Nanobody design against ribosomal protein uL22

Lysine and arginine side chains are long, flexible and well hydrated, so a protein that covers them has to compensate for the water it displaces. This was the problem posed by the site on bacterial large ribosomal subunit protein uL22, where such residues lay among nonpolar ones across helices, strands and loops.

Target sequence: MESTAHLRHLRMSPRKLSLVAALIRGKPVEAALNILKFTPRAAARPVEKLIKSAVANATDLSKGQVDVDTLYVKTISVDQAATQRRFMPRAMGRATPIQKKSAHVHVVLAEAKK

Starting binder, a 124-residue nanobody (VHH): QVQLVETGGGLVQPGGSLRLSCTASGFTFSNYFMNWVRQAPGKGLEWLSLIMPGRDVASYADSVKGRFTISRDNAKNTLYLQMNSLQPDDTAVYFCARDAGGPFDFYDDEPDHWGQGTQVTVSS

This is the structural model for those sequences.
Amino acid sequence: MESTAHLRHLRMSPRKLSLVAALIRGKPVEAALNILKFTPRAAARPVEKLIKSAVANATDLSKGQVDVDTLYVKTISVDQAATQRRFMPRAMGRATPIQKKSAHVHVVLAEAKK
Amino acid sequence: QVQLVETGGGLVQPGGSLRLSCTASGFTFSNYFMNWVRQAPGKGLEWLSLIMPGRDVASYADSVKGRFTISRDNAKNTLYLQMNSLQPDDTAVYFCARDAGGPFDFYDDEPDHWGQGTQVTVSS
Repeated sequence: MESTAHLRHLRMSPRKLSLVAALIRGKPVEAALNILKFTPRAAARPVEKLIKSAVANATDLSKGQVDVDTLYVKTISVDQAATQRRFMPRAMGRATPIQKKSAHVHVVLAEAKK
Repeated sequence: QVQLVETGGGLVQPGGSLRLSCTASGFTFSNYFMNWVRQAPGKGLEWLSLIMPGRDVASYADSVKGRFTISRDNAKNTLYLQMNSLQPDDTAVYFCARDAGGPFDFYDDEPDHWGQGTQVTVSS
């Protein structure tokens, strides 16, 4: 069985958020949540809530039958919601444009097989 | 004052390897995302890699994935780029760049400080 959850339009850099995703990809849910405890809270909190939402969805889909201890992060992906930009350095005294980056995050939890 | 100094560039044959170093000063290096960026002759800047503060978790542009490895030694305030399987189109000036914003900033990903760069030339 698999469960999913989504975060849409999270106002964070997709590039940086993908690094947080890489830390927890493939981990059991308990290990993933522990890793997030040692990740800066600005990025950790939304991802923690996303994983907990997917756990709740797994419990609902299985009518309480799923063993939460067997759930692991099968897939976590981060997609850019903003228009791509050319990479251009701005040395010295120039304010950045007003465009703001945002991300979509998708998670799939699955049961580990023995 | 923030300073970034790149070293380790040079001339290398195709298929060869180089390791670039970037020594940082004037800020708490371990708390910042760090980047490598390059500029080929007559071309714009190309982002290559980003590394997380405090950890060796990194991402790469498709053009260098599998060949380049970013790493950091926070005790030495030094960022590294190991470049393998170099090809002539890797010829460029390579820059170390500190990510914008404050420590542990996940909101912006544009660099705010740059080194002078180090030249890498891949030629037969």

Every structure and outcome here reflected a computer model's reading of the interface, and none was measured at the bench. Each mutant was built on the current lead, meaning the best design up to that point. Residues were numbered sequentially along each chain, with no antibody numbering scheme. The starting nanobody could not be placed on the target with confidence.

1. M52R, in CDR2, was predicted to impair binding. It exchanged a flexible nonpolar side chain for a cation, which a basic target might repel. Neither version had a reliable pose, however, so no contact could support that inference. The starting design remained the current lead.

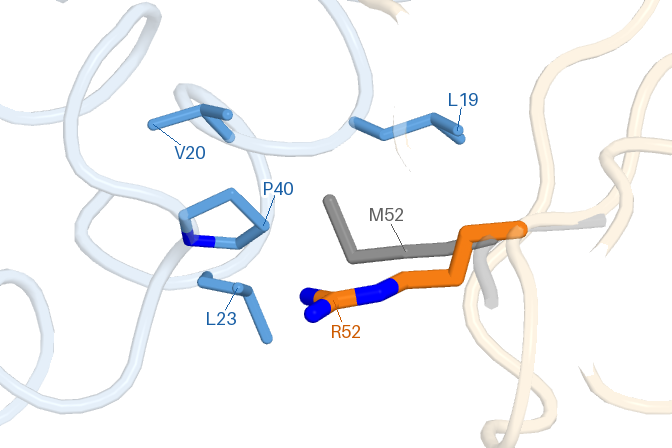
M52R near target L19, V20, L23 and P40, with the old side chain in gray, the new one in orange and target residues in blue. These views use one predicted model apiece and draw its polar contacts as dashes; only those that persist from model to model count as bonds in the text.

2. Modelling placed L50W/E110W/P111Y below the current lead. These replacements put bulky aromatic rings into CDR2 and CDR3 while removing an acid and a proline. The binding geometry was still uncertain, and the loss could not be assigned to any one of them.

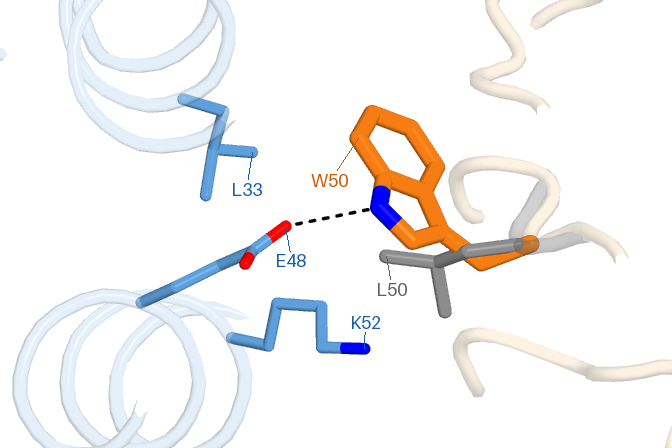
L50W with target L33, E48 and K52, the old binder laid onto the new pose.

3. Against the target, the S30R/R55Y mutant performed about on par with the current lead in the prediction. CDR1 gained an arginine and CDR2 lost one to tyrosine, leaving the net charge unchanged. No dependable contacts emerged, and the pair was not kept.

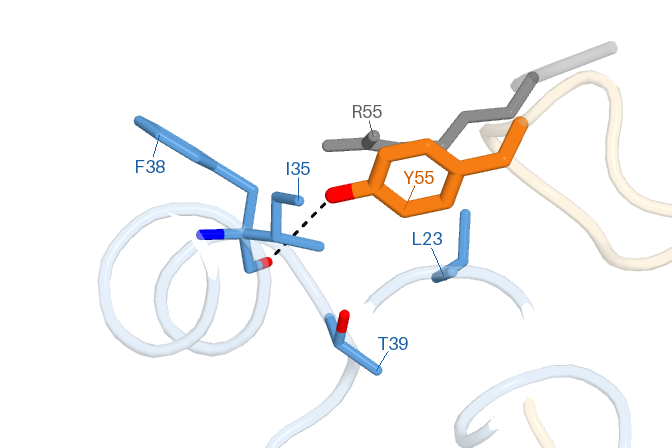
R55Y with target L23, I35, F38 and T39.

4. Against the current lead, D109Q likely tied on computed binding. A CDR3 carboxylate became a longer, neutral amide that could still form hydrogen bonds. Without a settled pose, the tie said little about what this position needed, and the aspartate stayed.

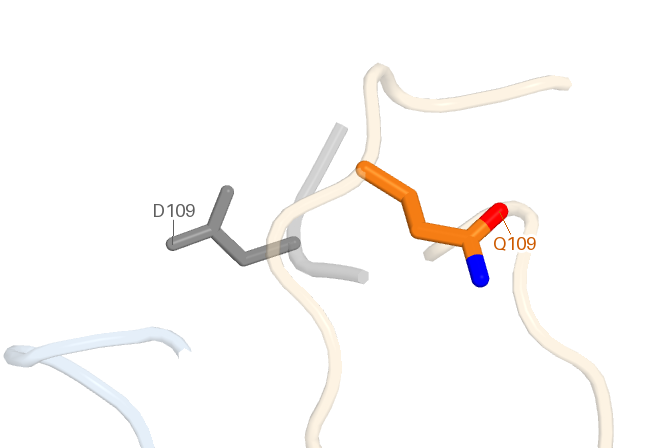
D109Q, the old binder laid onto the new pose, with no target residue near enough to draw.

5. M52D/A58L was flagged as probably looser than the current lead in the model. It made CDR2 position 52 acidic and enlarged the nonpolar side chain at 58. Charges of both signs at 52 had now appeared in losing mutants, which suggested a nonpolar preference, although A58L and the unresolved pose clouded that reading.

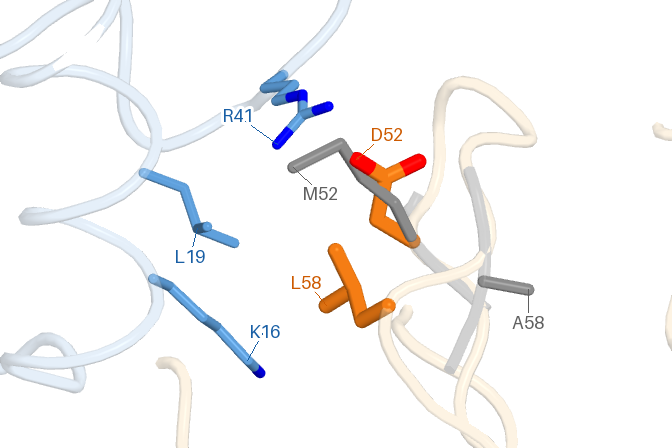
M52D/A58L with target K16, L19 and R41, the old binder laid onto the new pose.

6. D99I/F106A was predicted to weaken binding. CDR3 lost both an acid that could pair with a basic residue and a ring that could bury nonpolar surface. Either loss might have mattered, but there was no trustworthy complex in which to tell them apart.

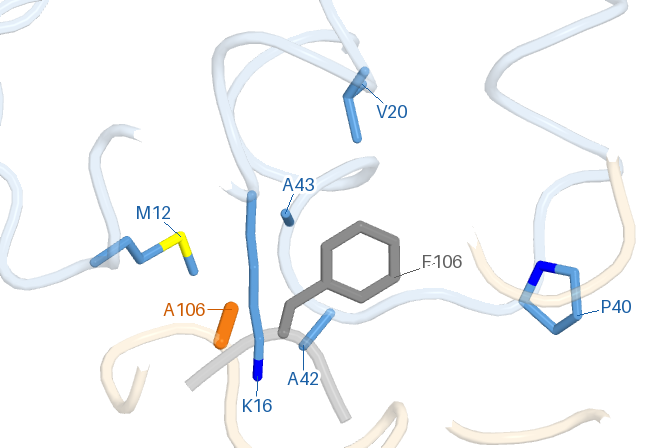
F106A with target M12, K16, V20, P40, A42 and A43.

7. Modelling placed S59V above the current lead. The nanobody now adopted a credible pose, with V59 of CDR2 resting against the helical target residues S18 and L19. A compact nonpolar branch presumably suited the neighbouring leucine better than a hydroxyl did. This mutant became the current lead.

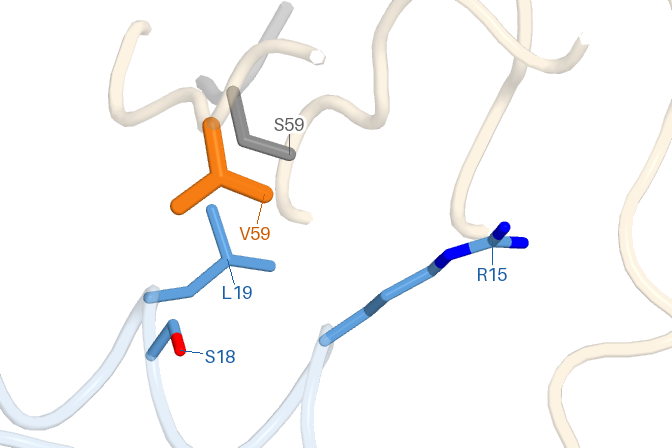
S59V with target R15, S18 and L19.

8. The P103Y mutant performed better than the current lead in the prediction. The CDR3 proline had made no consistent contact, whereas the tyrosine lay against P40 in a target loop. Aromatic faces pair well with proline rings, which may explain the gain, though freeing the binder's backbone could also have helped. P103Y was carried forward.

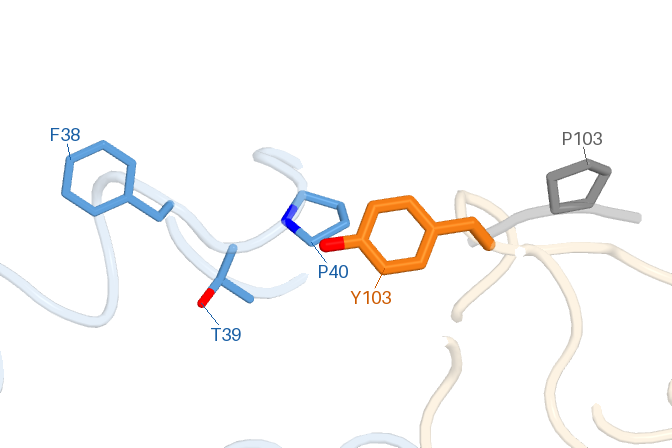
P103Y with target F38, T39 and P40.

9. Against the current lead, I51W/F106D/P111E likely tied on computed binding. CDR2 position 51 only grazed target L19 with either side chain. In CDR3, F106 had nestled among target K16, V20, P40 and A43. D106 instead formed a salt bridge with target R41 and hydrogen bonds to the backbone of A42 and A43, while keeping the main-chain bond with S13. Binder position 111 traded contact with target F87 for a salt bridge with R15. Elsewhere, binder F33, M52 and R55 gained packing contacts, while L50, V57 and Y103 lost some. Gains and losses appeared to cancel, and the replacements were not kept.

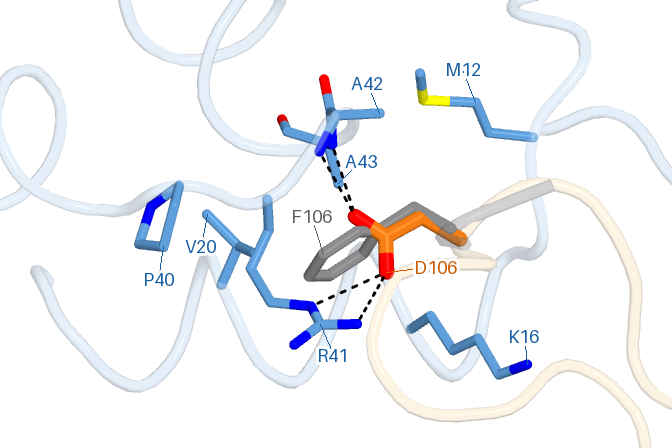
F106D with target K16, V20, P40, R41, A42 and A43.

10. V59F/D108Q was flagged as probably looser than the current lead in the model. F59 retained contact with target S18 and L19 and also reached R15, and CDR3 position 108 still bonded to target K16 through its own backbone. Next door, binder Y107 gained packing against target R11 but lost its main-chain bond with S13 and its contact with A42. That disturbance may have been the cost, and either the larger ring or the missing acid could have caused it.

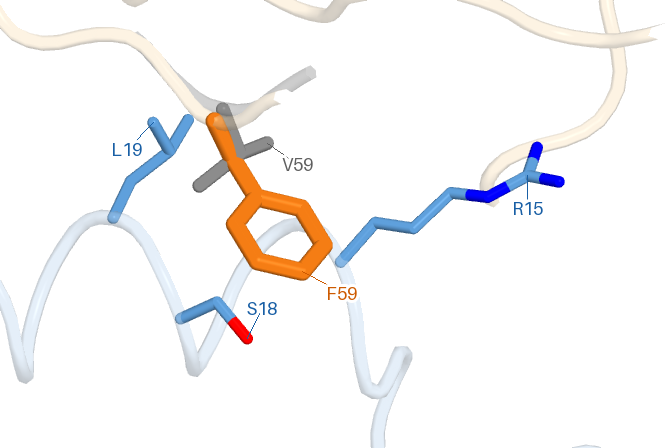
V59F with target R15, S18 and L19.

11. D99E/Y103F/D105N, all in CDR3, was predicted to improve binding. E99 preserved the salt bridge with target K16 and, being longer, also packed against that lysine. F103 stayed on target P40 without the hydroxyl, and N105 kept the hydrogen bond from its backbone to K16. Binder R55 gained contact with target L23, while binder D109 lost its packing against S13 and K101 and its salt bridge with K101. The closer fit around K16 was a plausible source of the gain, but no replacement was tested alone. All three were carried forward.

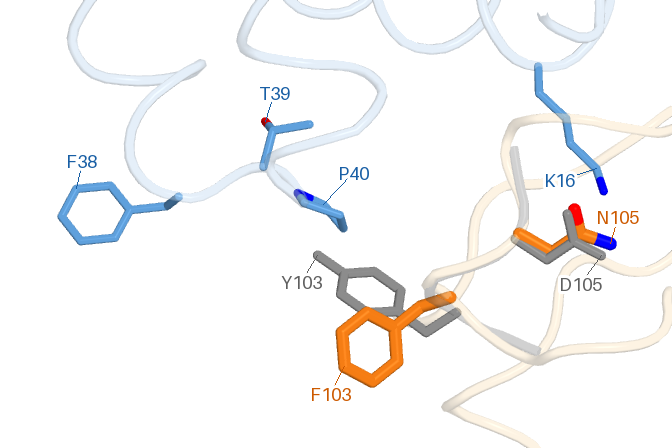
Y103F/D105N with target K16, F38, T39 and P40.

12. Modelling placed N105Y below the current lead. Both residues reached target K16 through the binder's backbone, so the ring added bulk without finding a new partner. The contacts did not explain the decline, and N105 stayed.

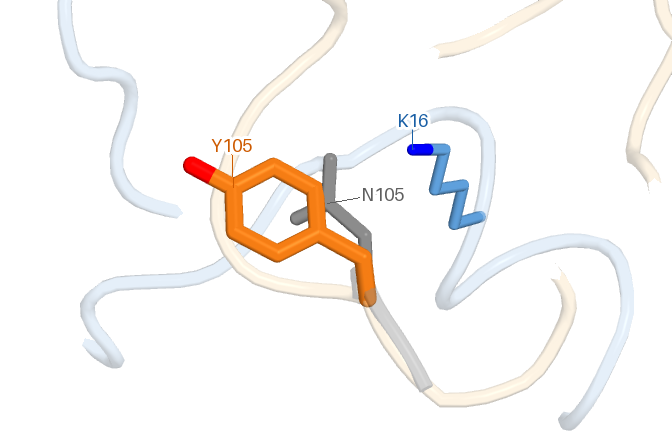
N105Y with target K16.

13. The F29L/L50I mutant performed better than the current lead in the prediction. CDR1 position 29 had no lasting contact with the target in either form. In CDR2, I50 still met target K16 and L19 but no longer touched R15, and binder V57 shifted from target L19 to A22. The loops may have settled more comfortably against the helix, although the contacts gave no clear cause. Both replacements were kept.

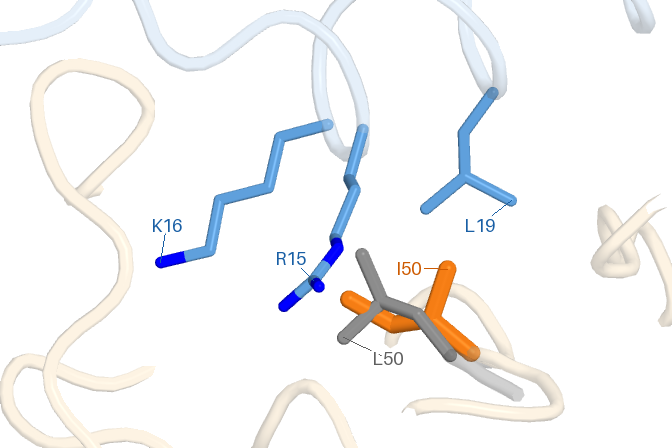
L50I with target R15, K16 and L19.

14. Against the current lead, Y107F likely tied on computed binding. This CDR3 residue kept its backbone hydrogen bonds with target R11 and S13 and its packing against M12 and A42, so the hydroxyl appeared dispensable. New contacts from binder V37 and L45 to target F87, and from binder E110 to target I98, brought no evident advantage. Y107 was retained.

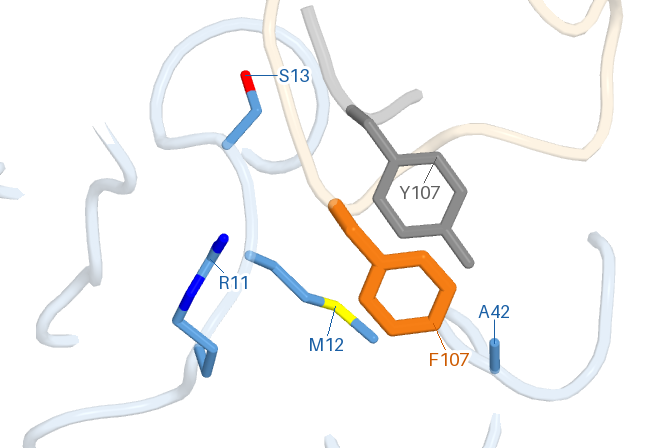
Y107F with target R11, M12, S13 and A42.

15. D109P was flagged as probably far looser than the current lead in the model. The aspartate had made a hydrogen bond to target S13 and a salt bridge with R15, whereas proline merely brushed K16. Binder Y107 also lost its backbone bonds with target R11 and S13, and binder D108 lost its salt bridge with R11. Proline lacks both a charge and a backbone NH, and it restricts the chain, so it probably distorted this whole stretch of CDR3.

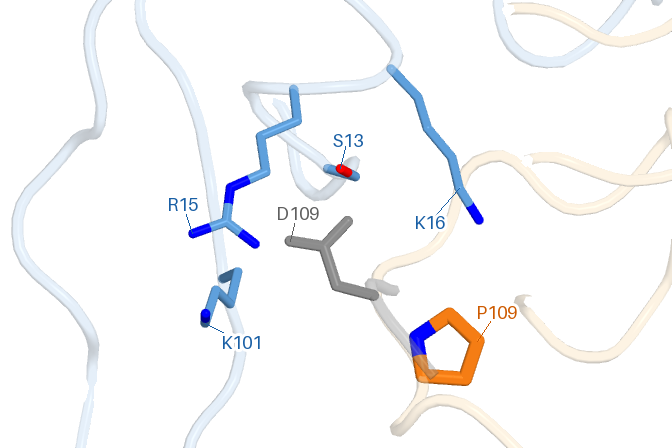
D109P with target S13, R15, K16 and K101.

16. V57L, in CDR2, was predicted to impair binding. Leucine kept the valine's contacts with target A22 and L23 and extended to L19, while binder D108 gained a salt bridge with target K100. These additions did not account for the loss. The shorter, beta-branched valine may simply have fitted with less strain.

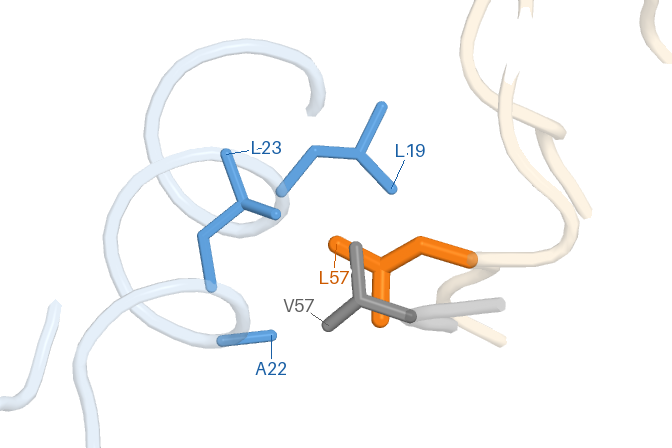
V57L with target L19, A22 and L23.

17. Modelling placed D109Y below the current lead. Tyrosine gave up the polar bonds with target S13 and R15 and only skimmed K100. Binder I50 lost contact with target K16, and binder Y107 lost its backbone bond to R11 and its packing against A42. Together with D109P, this suggested that a small polar group, here an acid, helped anchor the loop. The earlier D109Q tie had kept a polar side chain and had come before any reliable pose.

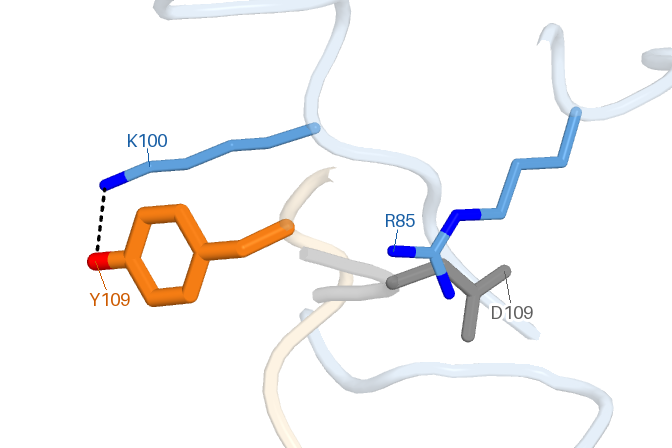
D109Y with target R85 and K100.

The best design overall was mutant 13, which carried F29L/L50I/S59V/D99E/P103F/D105N relative to the start. It ranked far above the starting nanobody, and its interface was predicted with moderate confidence.

Final sequence: QVQLVETGGGLVQPGGSLRLSCTASGFTLSNYFMNWVRQAPGKGLEWLSIIMPGRDVAVYADSVKGRFTISRDNAKNTLYLQMNSLQPDDTAVYFCAREAGGFFNFYDDEPDHWGQGTQVTVSS

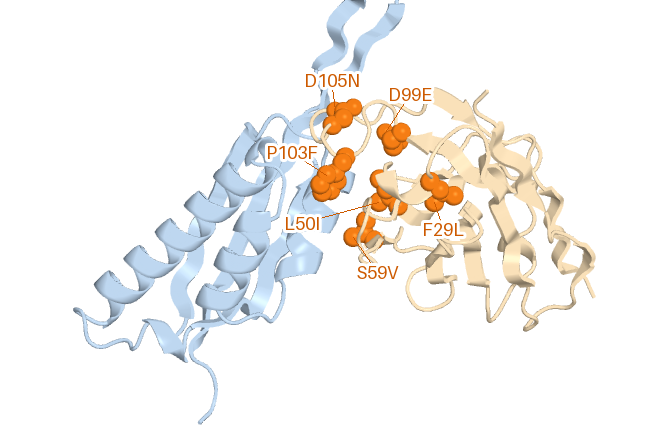
The final complex, with the target in pale blue, the binder in pale orange and side chains that differ from the start as orange spheres.

The predictions favored a binder that met this target's basic residues with well-placed CDR3 acids: E99 for target K16, D108 for R11, and D109 for R15 and the S13 hydroxyl. The binder's backbone from 105 to 108 added hydrogen bonds with target R11, S13 and K16. Aromatic rings covered the adjoining surface, with binder F103 and F104 on target P40, F106 among K16, V20, P40 and A43, and Y107 on M12 and A42. Phenylalanine and tyrosine made the same contacts at 103 and at 107, and an aspartate at 106 was tolerated in a combination where it reached target R41.

Along the target helix bearing S18, L19, A22 and L23, the predictions favored nonpolar side chains of modest size, namely binder I50, M52, V57 and V59, supported by F33 on target K16 and L19 and by framework W47 on R15. They argued against arginine at 52, leucine at 57 and tyrosine at 105 or 109, and less certainly against aspartate at 52 and phenylalanine at 59, which were tried only in combination. The replacement they disfavored most was proline at 109, which stripped polar bonds from both that position and its CDR3 neighbours.